# Mutating a nanobody against an Actinomycetota monooxygenase

The target is a monooxygenase from Actinomycetota, possibly a single domain of it: MSARVSRSVVGIEMMAGEEADAIVAAVLQDVPDASVVPMPGLVLLDVPDRMVIHASAVSEHLGRDWDSRDLNQVVSAYRGYFSRWDDEQVVLSWDPDDQGDASHV

The starting nanobody, numbered sequentially along its chain, is: QVQLQESGGGTVQPGGSLKLSCSAAPELIKRATFMGWFRQAPGQEREFVAGISWKGGGLYYADSVKGRFTISRDNAMNAVYLQMNSVKAEDTAVYYCAAVRVTLRGRRLKIEYYWGQGTQVTVSS

Predicted structure:
Amino acid sequence: MSARVSRSVVGIEMMAGEEADAIVAAVLQDVPDASVVPMPGLVLLDVPDRMVIHASAVSEHLGRDWDSRDLNQVVSAYRGYFSRWDDEQVVLSWDPDDQGDASHV
Amino acid sequence: QVQLQESGGGTVQPGGSLKLSCSAAPELIKRATFMGWFRQAPGQEREFVAGISWKGGGLYYADSVKGRFTISRDNAMNAVYLQMNSVKAEDTAVYYCAAVRVTLRGRRLKIEYYWGQGTQVTVSS
Repeated sequence: MSARVSRSVVGIEMMAGEEADAIVAAVLQDVPDASVVPMPGLVLLDVPDRMVIHASAVSEHLGRDWDSRDLNQVVSAYRGYFSRWDDEQVVLSWDPDDQGDASHV
Repeated sequence: QVQLQESGGGTVQPGGSLKLSCSAAPELIKRATFMGWFRQAPGQEREFVAGISWKGGGLYYADSVKGRFTISRDNAMNAVYLQMNSVKAEDTAVYYCAAVRVTLRGRRLKIEYYWGQGTQVTVSS
């Protein structure tokens, strides 16, 4: 499925399941108006400008430690650049140098 | 109780136009995060057609309908419309209006689907 997307929106399509749900929940914590488009077997998550996925938030919603590398196995398509992808954050942005949010204290 | 009601289905010639409407109960529309249209042809799985992210205002279209269908909303009437132009034989299906409520309850994401009864669209020569 393809959505009408402006260059200012970033997004991911994920295989439906508990990891996708946890990722959506983590993003909704910070961006309550994020666009969640569920469809059979998939969920699309769109955010204006930039998406920051905090690994600690995903882990909290999942109820266990989430390895950000596992995102590769869930994402089937995306729009934007993965400007940061480490054990704390995954950042999707049209700015490839976007470093996301400051380290959580 | 009826929370979503589709209307506007019918028979249309290839290349023609048809407009579908979906009215939603006020209480459902207040809680919805996404509203849109899905369709199902005989022997096929239900597929996404078009939708509106309710708070963000983003519009979404399946590739198969992009450029031909337009989704819109009327907040005063609590309604969502699907304008179908340049229809093709493969657009023949039952069209379902859907509302989706996404809530965060404690640590768990809850996704609830509310479906209309469907309206038949038939594209025939």

All structures and binding outcomes here are computed predictions rather than measurements.

## F34L, L59D and R107Y

In the binder, Phe34 rests on target Val37, Leu59 grazes target Arg4, and Arg107 forms a salt bridge with target Glu60. Where does a candidate with F34L, L59D and R107Y stand against the start?

It falls behind in predicted binding, so the start remains the working design. No reliable pose emerges. Tyrosine cannot keep the salt bridge, but any of the three mutations could be responsible.

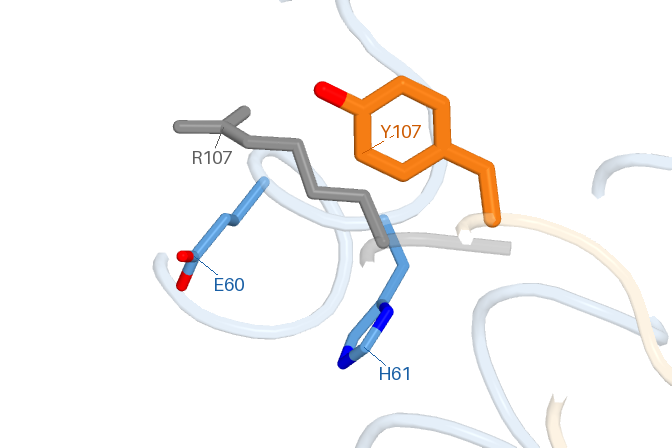
R107Y is shown beside target Glu60 and His61, with the old side chain gray, the new one orange and target residues blue. Here and below, any dashes link polar atoms that lie close in one sampled model; some don't hold up in repeat predictions, and the text doesn't count them.

## G56A, L59Y and L109N

Binder Gly56 and Leu59 brush target Asp33 and Arg4 respectively, while Leu109 lies against the target's helical Asp21, Val24 and Ala25. Are G56A, L59Y and L109N tolerated without loss of affinity?

No, predicted affinity drops. The binder's placement is uncertain, though asparagine's amide may be a poor match for valine and alanine.

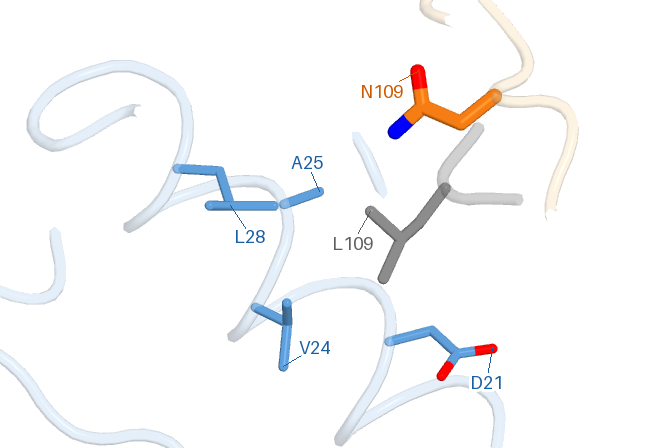
L109N is overlaid on the earlier pose near target Asp21, Val24 and Ala25.

## Y60M, V102I and R107M

Tyr60, in the binder's CDR2 loop, covers target Val37 and Leu44 and hydrogen-bonds to Ser35 and Asp46. In CDR3, Val102 touches target Val36 and Arg107 pairs with target Glu60. Is the combination of Y60M, V102I and R107M affinity-enhancing, affinity-reducing or neutral?

It is predicted to reduce affinity and has no dependable pose. The methionines give up a hydroxyl and a positive charge, which may contribute.

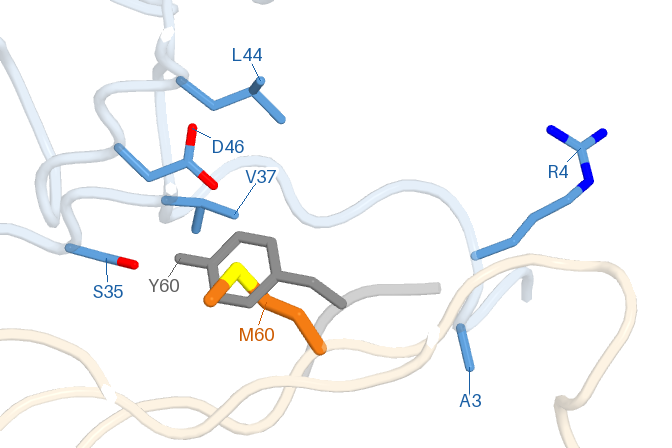
Y60M is shown with target Ser35, Val37, Leu44 and Asp46.

## G56F, L59G, Y60L and L104T

Binder Gly56 and Leu59 make only glancing contacts, Tyr60 lies across the target's strands, and Leu104 touches target His61. How does a candidate with G56F, L59G, Y60L and L104T compare with the working design?

It is about level in predicted binding and is not adopted. Phe56 only brushes target Asp33, and the other three new residues hold no steady contact. The pose shifts, bringing binder Arg46 onto target Pro40 and binder Arg108 onto target Glu60 and His61, which may offset the losses.

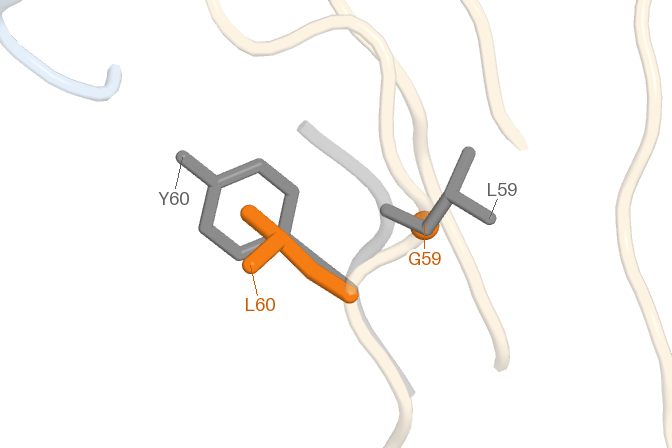
Y60L and L59G are shown with the old binder overlaid on the new pose and no target residue close enough to draw.

## L59R, Y60R and V100Y

Binder Leu59 skims target Arg4, Tyr60 covers target Val37 and Leu44, and Val100 meets target Pro38. Does affinity survive L59R, Y60R and V100Y?

No, it is predicted to fall. No pose is well defined, but two added positive charges may be unwelcome near the target's Arg4 and nonpolar strand residues.

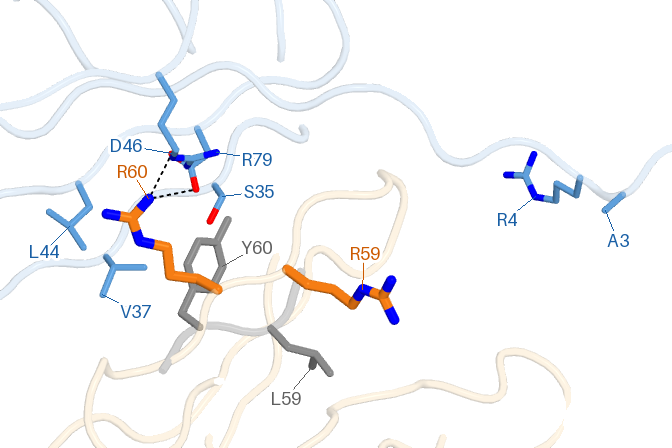
Y60R and L59R appear with target Arg4, Val37, Leu44 and Asp46.

## L59G, V100I and Y113R

Binder Val100 and Tyr113 both press on target Pro38, while Leu59 grazes target Arg4. How would you categorise the effect of L59G, V100I and Y113R on affinity?

The predicted effect is a reduction, with no clear pose. Aromatic rings often stack well on proline, so losing Tyr113 is one possible cause.

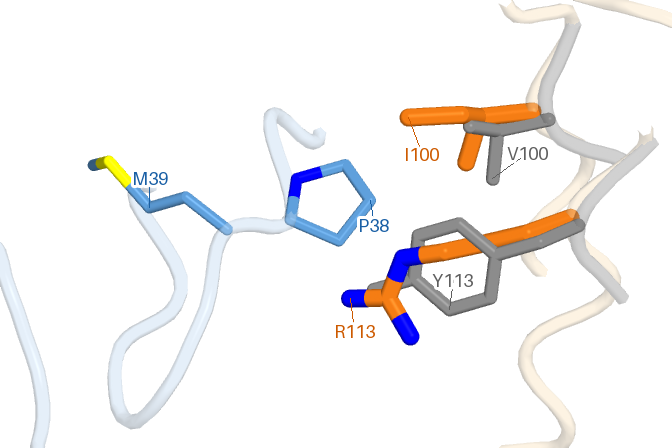
Y113R and V100I are overlaid on the earlier pose beside target Pro38 and Met39.

## V100R, G106K and Y113P

In CDR3, Val100 and Tyr113 share target Pro38, whereas Gly106 has no steady partner. Where do V100R, G106K and Y113P leave the candidate?

They leave it behind the working design in predicted binding. Its contacts are unresolved, but arginine may bring charge to a nonpolar spot, and proline may distort the loop.

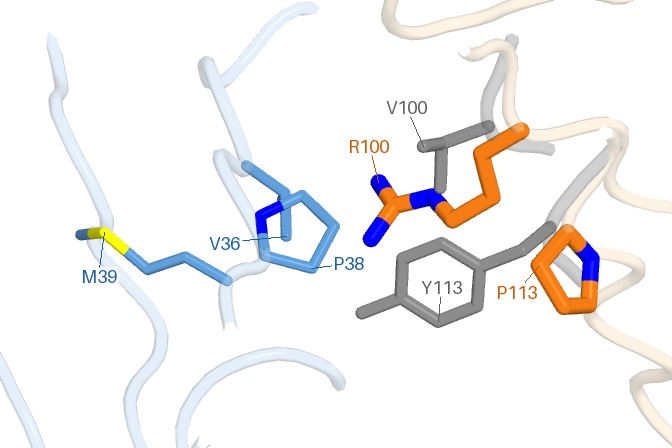
V100R and Y113P are overlaid on the earlier pose near target Val36, Pro38 and Met39.

## R31I, T33N, G56I and L104I

Arg31 and Thr33 in CDR1 make no lasting contact, Gly56 brushes target Asp33, and Leu104 rests on target His61. Are R31I, T33N, G56I and L104I tolerated?

Yes, and predicted affinity even improves, making this the working design. Ile56 packs against target Val9, Ser35, Asp46 and Pro48, and Asn33 hydrogen-bonds to the target backbone at Ala34 and Val36. Ile104 touches target Ala25 as well as His61, while Ile31 stays unengaged. Binder Leu59, Tyr61 and Asp63 also gain hydrogen bonds to the target's N-terminal backbone.

Filling the space beside a glycine and satisfying exposed backbone groups are both plausible benefits, though no single mutation can be credited.

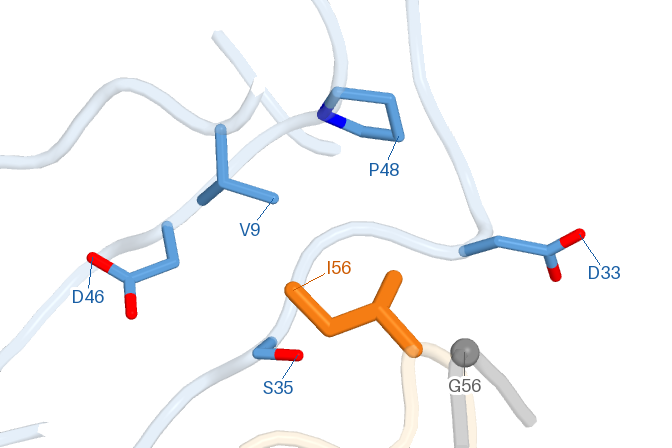
G56I is shown among target Val9, Asp33, Ser35, Asp46 and Pro48.

## F34A, L59F and R108V

In the new working design, Phe34 sits on target Val37, Leu59 bonds backbone to backbone with target Arg4, and Arg108 has no steady contact. Do F34A, L59F and R108V enhance affinity, reduce it or leave it alone?

They sharply reduce predicted affinity, and no trustworthy pose remains. Shrinking phenylalanine to alanine may leave a gap over target Val37.

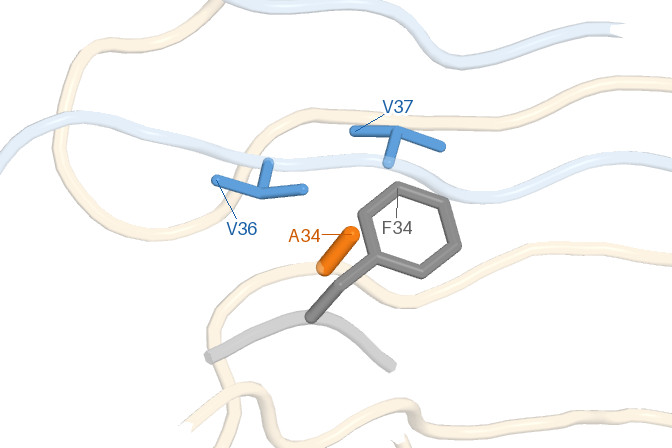
F34A is shown beside target Val36 and Val37.

## F34L, R107L, R108N and L109F

Binder Phe34 touches target Val37, Arg107 meets target His61, Arg108 is unengaged, and Leu109 lies on target Asp21, Val24 and Ala25. Where does a candidate with F34L, R107L, R108N and L109F stand?

It trails the working design in predicted binding. Leu34 and Phe109 keep the same partners, but Leu107 rests on target Glu60 and loses the backbone hydrogen bond to His61. Several contacts with the target's N-terminus also vanish, and these losses may add up.

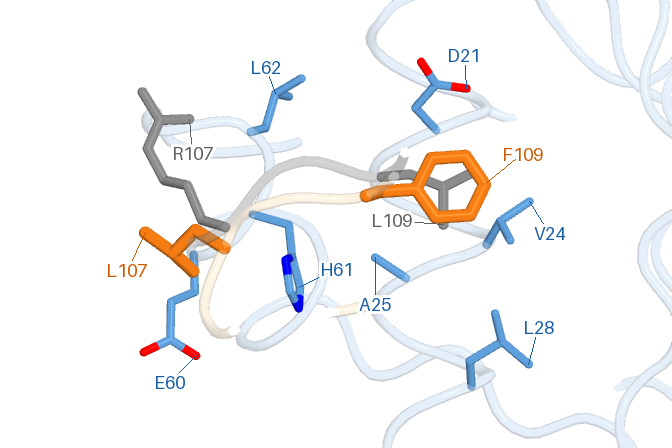
L109F and R107L appear with target Asp21, Val24, Ala25, Glu60 and His61.

## F34L, G58N, I111T and Y113T

Binder Phe34 covers target Val37, and Gly58 skims target Arg4 and Val5. Binder Ile111 and Tyr113 press on target Pro38, with the tyrosine also bonding to its backbone. Can the binder take F34L, G58N, I111T and Y113T without losing affinity?

No, a loss is predicted. Leu34 still touches target Val37 and Asn58 gains a hydrogen bond to target Asp46, but Thr111 hardly reaches target Pro38 and Thr113 disengages. The new bond probably cannot repay the lost packing.

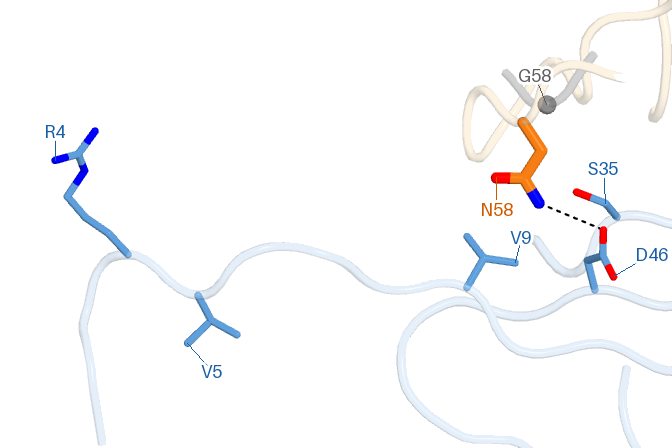
G58N is shown near target Arg4, Val5 and Asp46.

## K55R, L59F, R107W and R108S

Binder Lys55 forms a salt bridge with target Asp33, the backbones of Leu59 and Arg107 bond to target Arg4 and His61 respectively, and Arg108 is free. Which category fits K55R, L59F, R107W and R108S: enhancing, reducing or neutral?

They are predicted to be strongly affinity-reducing. Arg55 touches target Asp33 without the salt bridge, and Phe59 loses the backbone bond. Trp107 keeps its bond and leans on target Glu60, while Ser108 grazes target His61. Binder Asp63 and Lys66 also release the target's N-terminus, suggesting that the cost lies mainly around CDR2.

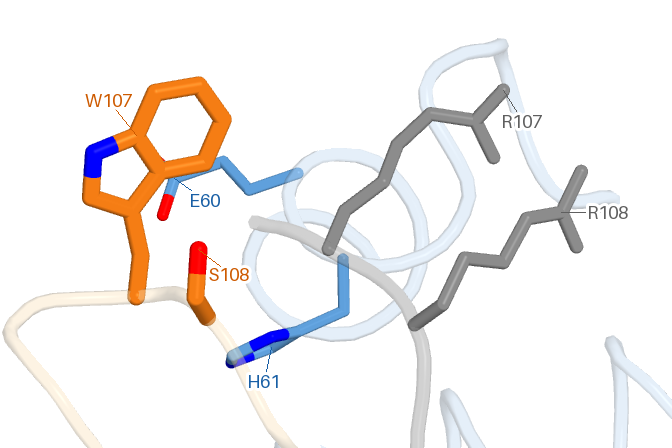
R107W and R108S appear by target Glu60 and His61, with the old binder overlaid on the new pose.

## F34N, S53G, I56V and V102I

Binder Phe34 and Val102 touch target Val37 and Val36 respectively, Ser53 hydrogen-bonds to target Ser35, and Ile56 sits by target Asp46 and Pro48. Where do F34N, S53G, I56V and V102I place the candidate?

It lands far behind in predicted binding, without a settled pose. Losing the Phe34 ring and the Ser53 hydroxyl may loosen its hold on the target strand.

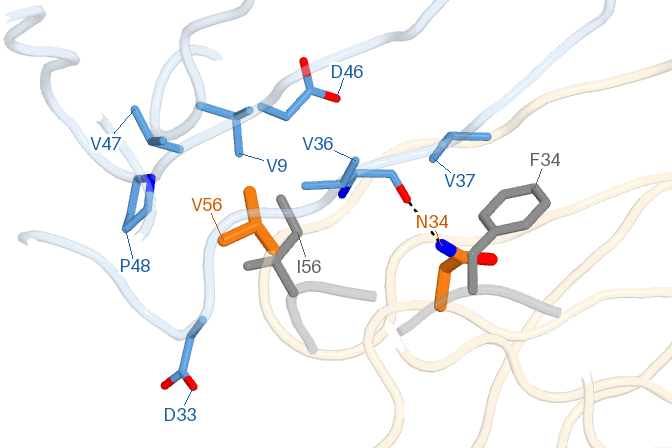
I56V and F34N are shown with target Val9, Val37, Asp46 and Pro48.

## F34Y, I56E, Y60L and I104P

Binder Phe34 and Tyr60 share target Val37, Ile56 and Tyr60 both meet target Asp46, and Ile104 touches target Ala25 and His61. Is affinity preserved with F34Y, I56E, Y60L and I104P?

No, the predicted loss is large. The pose is uncertain, but glutamate at 56 could repel target Asp46, and proline could reshape CDR3.

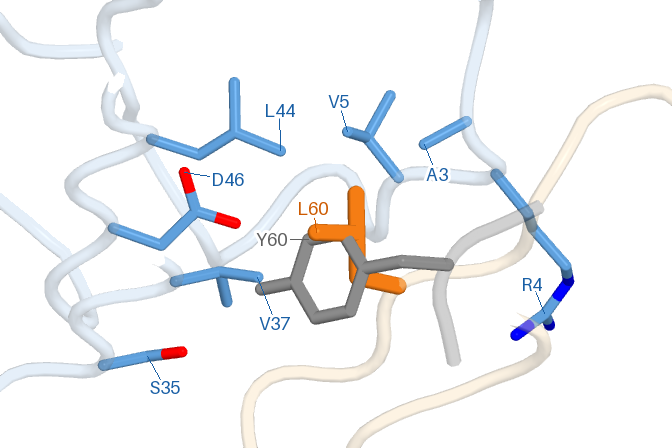
Y60L appears beside target Val5, Val37, Leu44 and Asp46.

## I56G, V100T and Y113E

Binder Ile56 nestles against target Val9, Ser35, Asp46 and Pro48, while Val100 and Tyr113 hold target Pro38. How should I56G, V100T and Y113E be classed for affinity?

They are modelled as strongly reducing, with no convincing pose. All three strip away nonpolar surface, which probably weakens both patches at once.

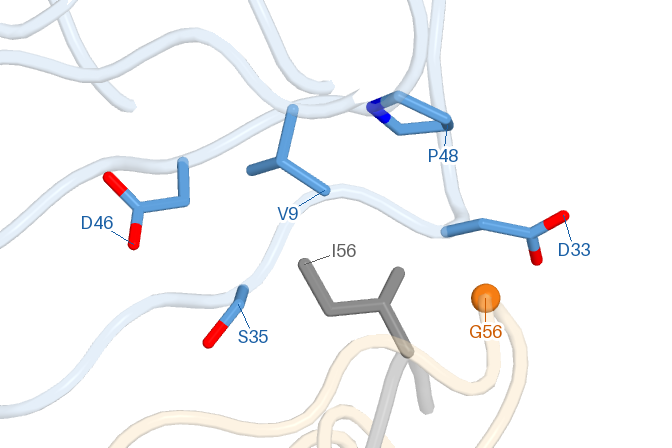
I56G is shown among target Val9, Ser35, Asp46 and Pro48.

## L59K, Y60F, L109Y and I111H

Binder Leu59 and Tyr60 hydrogen-bond to target Arg4 and Asp46 respectively, Leu109 lies on the target helix around Val24, and Ile111 meets target Pro38. Where does a candidate with L59K, Y60F, L109Y and I111H rank?

Its predicted binding is far below the working design's, and its placement is unreliable. Phenylalanine cannot make tyrosine's hydrogen bond, and the new CDR3 rings may fit poorly, but these effects cannot be separated.

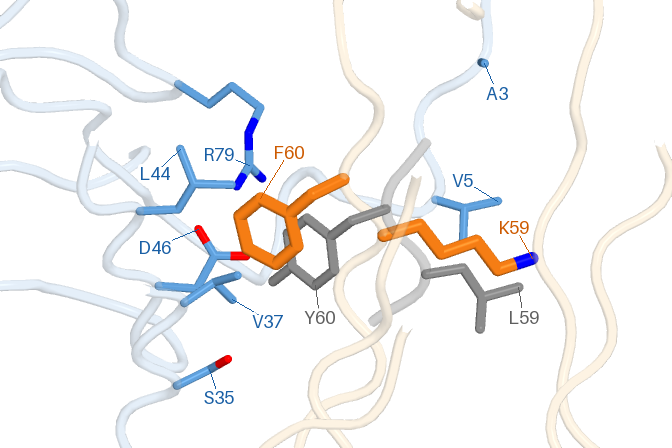
Y60F and L59K appear with target Val5, Val37, Leu44 and Asp46.

## L59I, Y60G, R107H and L109R

Binder Leu59 bonds to target Arg4, Tyr60 spans the target's strands, Arg107 meets target His61, and Leu109 covers target Val24 and Ala25. Are L59I, Y60G, R107H and L109R tolerated?

No, predicted affinity falls steeply, and no pose is dependable. Glycine removes all of the tyrosine's side-chain packing, and arginine may sit badly on the helix's nonpolar residues despite acidic neighbours.

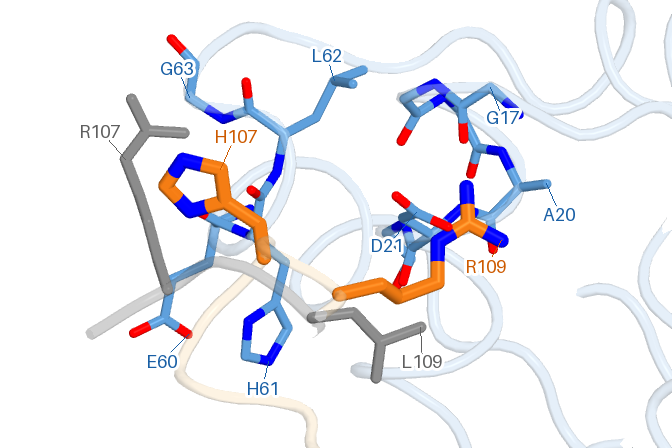
L109R and R107H are overlaid on the earlier pose near target Glu18, Asp21, Glu60 and His61.

## I56V, R107K and L109T

Binder Ile56 touches target Val9, Ser35, Asp46 and Pro48, Arg107 bonds through its backbone to target His61, and Leu109 rests on target Asp21, Val24 and Ala25. Are I56V, R107K and L109T together affinity-enhancing, affinity-reducing or neutral?

They are predicted to be strongly enhancing, and all three are kept. Val56 makes backbone hydrogen bonds with target Asp33 and Ser35 and packs against Ala34, Asp46, Val47 and Pro48. Thr109 hydrogen-bonds to the backbone of target Ala25, touches target Leu28, and bonds through its own backbone to target His61. Lys107 only skims target Gln29 and His61, while binder Phe34 and Phe38 gain contact with target Pro38.

The shorter side chains may let both loops settle closer. I56V also appears in an earlier candidate with much weaker predicted binding, so the gain can be assigned only to the combination.

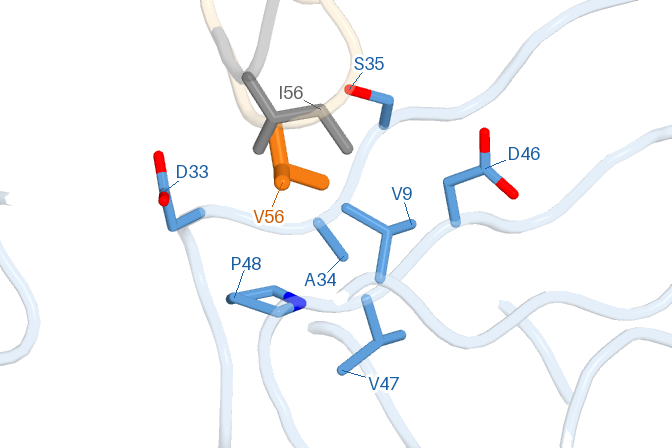
I56V is shown with target Asp33, Ala34, Ser35, Asp46, Val47 and Pro48.

## What this target wants from a binder

The best design overall carries R31I, T33N, G56V, L104I, R107K and L109T. It has a confidently modelled interface and is predicted to bind far better than the start.

Its sequence is: QVQLQESGGGTVQPGGSLKLSCSAAPELIKIANFMGWFRQAPGQEREFVAGISWKVGGLYYADSVKGRFTISRDNAMNAVYLQMNSVKAEDTAVYYCAAVRVTIRGKRTKIEYYWGQGTQVTVSS

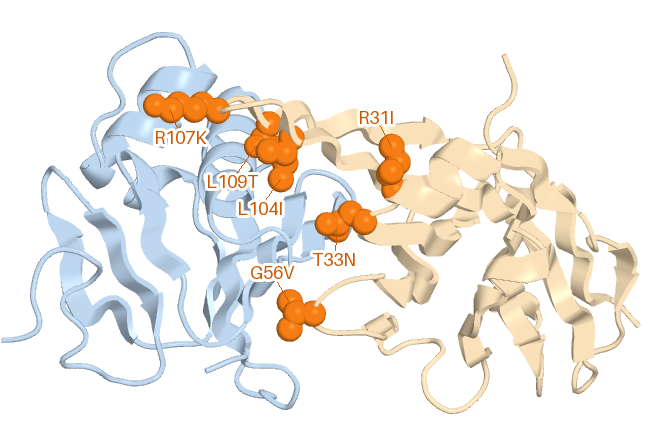
The final complex shows the target in pale blue and the binder in pale orange, with side chains that differ from the start as orange spheres.

The predictions favor nonpolar cover over the target's Val36 to Pro40, supplied by binder Phe34, Phe38, Phe48, Val100 and Tyr113. Hydrogen bonds border this patch: Asn33 to the target backbone, Ser53 to target Ser35, Tyr60 to target Asp46, and Tyr113 to target Asp21. Tyr60 seems worth keeping, although one candidate with a shifted pose stays level without it.

They also favor compact, branched side chains at binder positions 56 and 109. Valine or isoleucine suits 56, beside target Asp46 and Pro48. Threonine at 109 offers both packing and a hydroxyl to the target helix around Ala25, where binder Ile111 adds nonpolar contact. The original salt bridge from position 107 appears dispensable.

Predicted binding falls in every candidate that replaces Phe34, Val100, Ile111 or Tyr113, puts a charge at 56, 59, 60 or 109, or introduces a ring at 109. Because the mutations always come in groups, these are changes to be wary of rather than proven effects of single residues.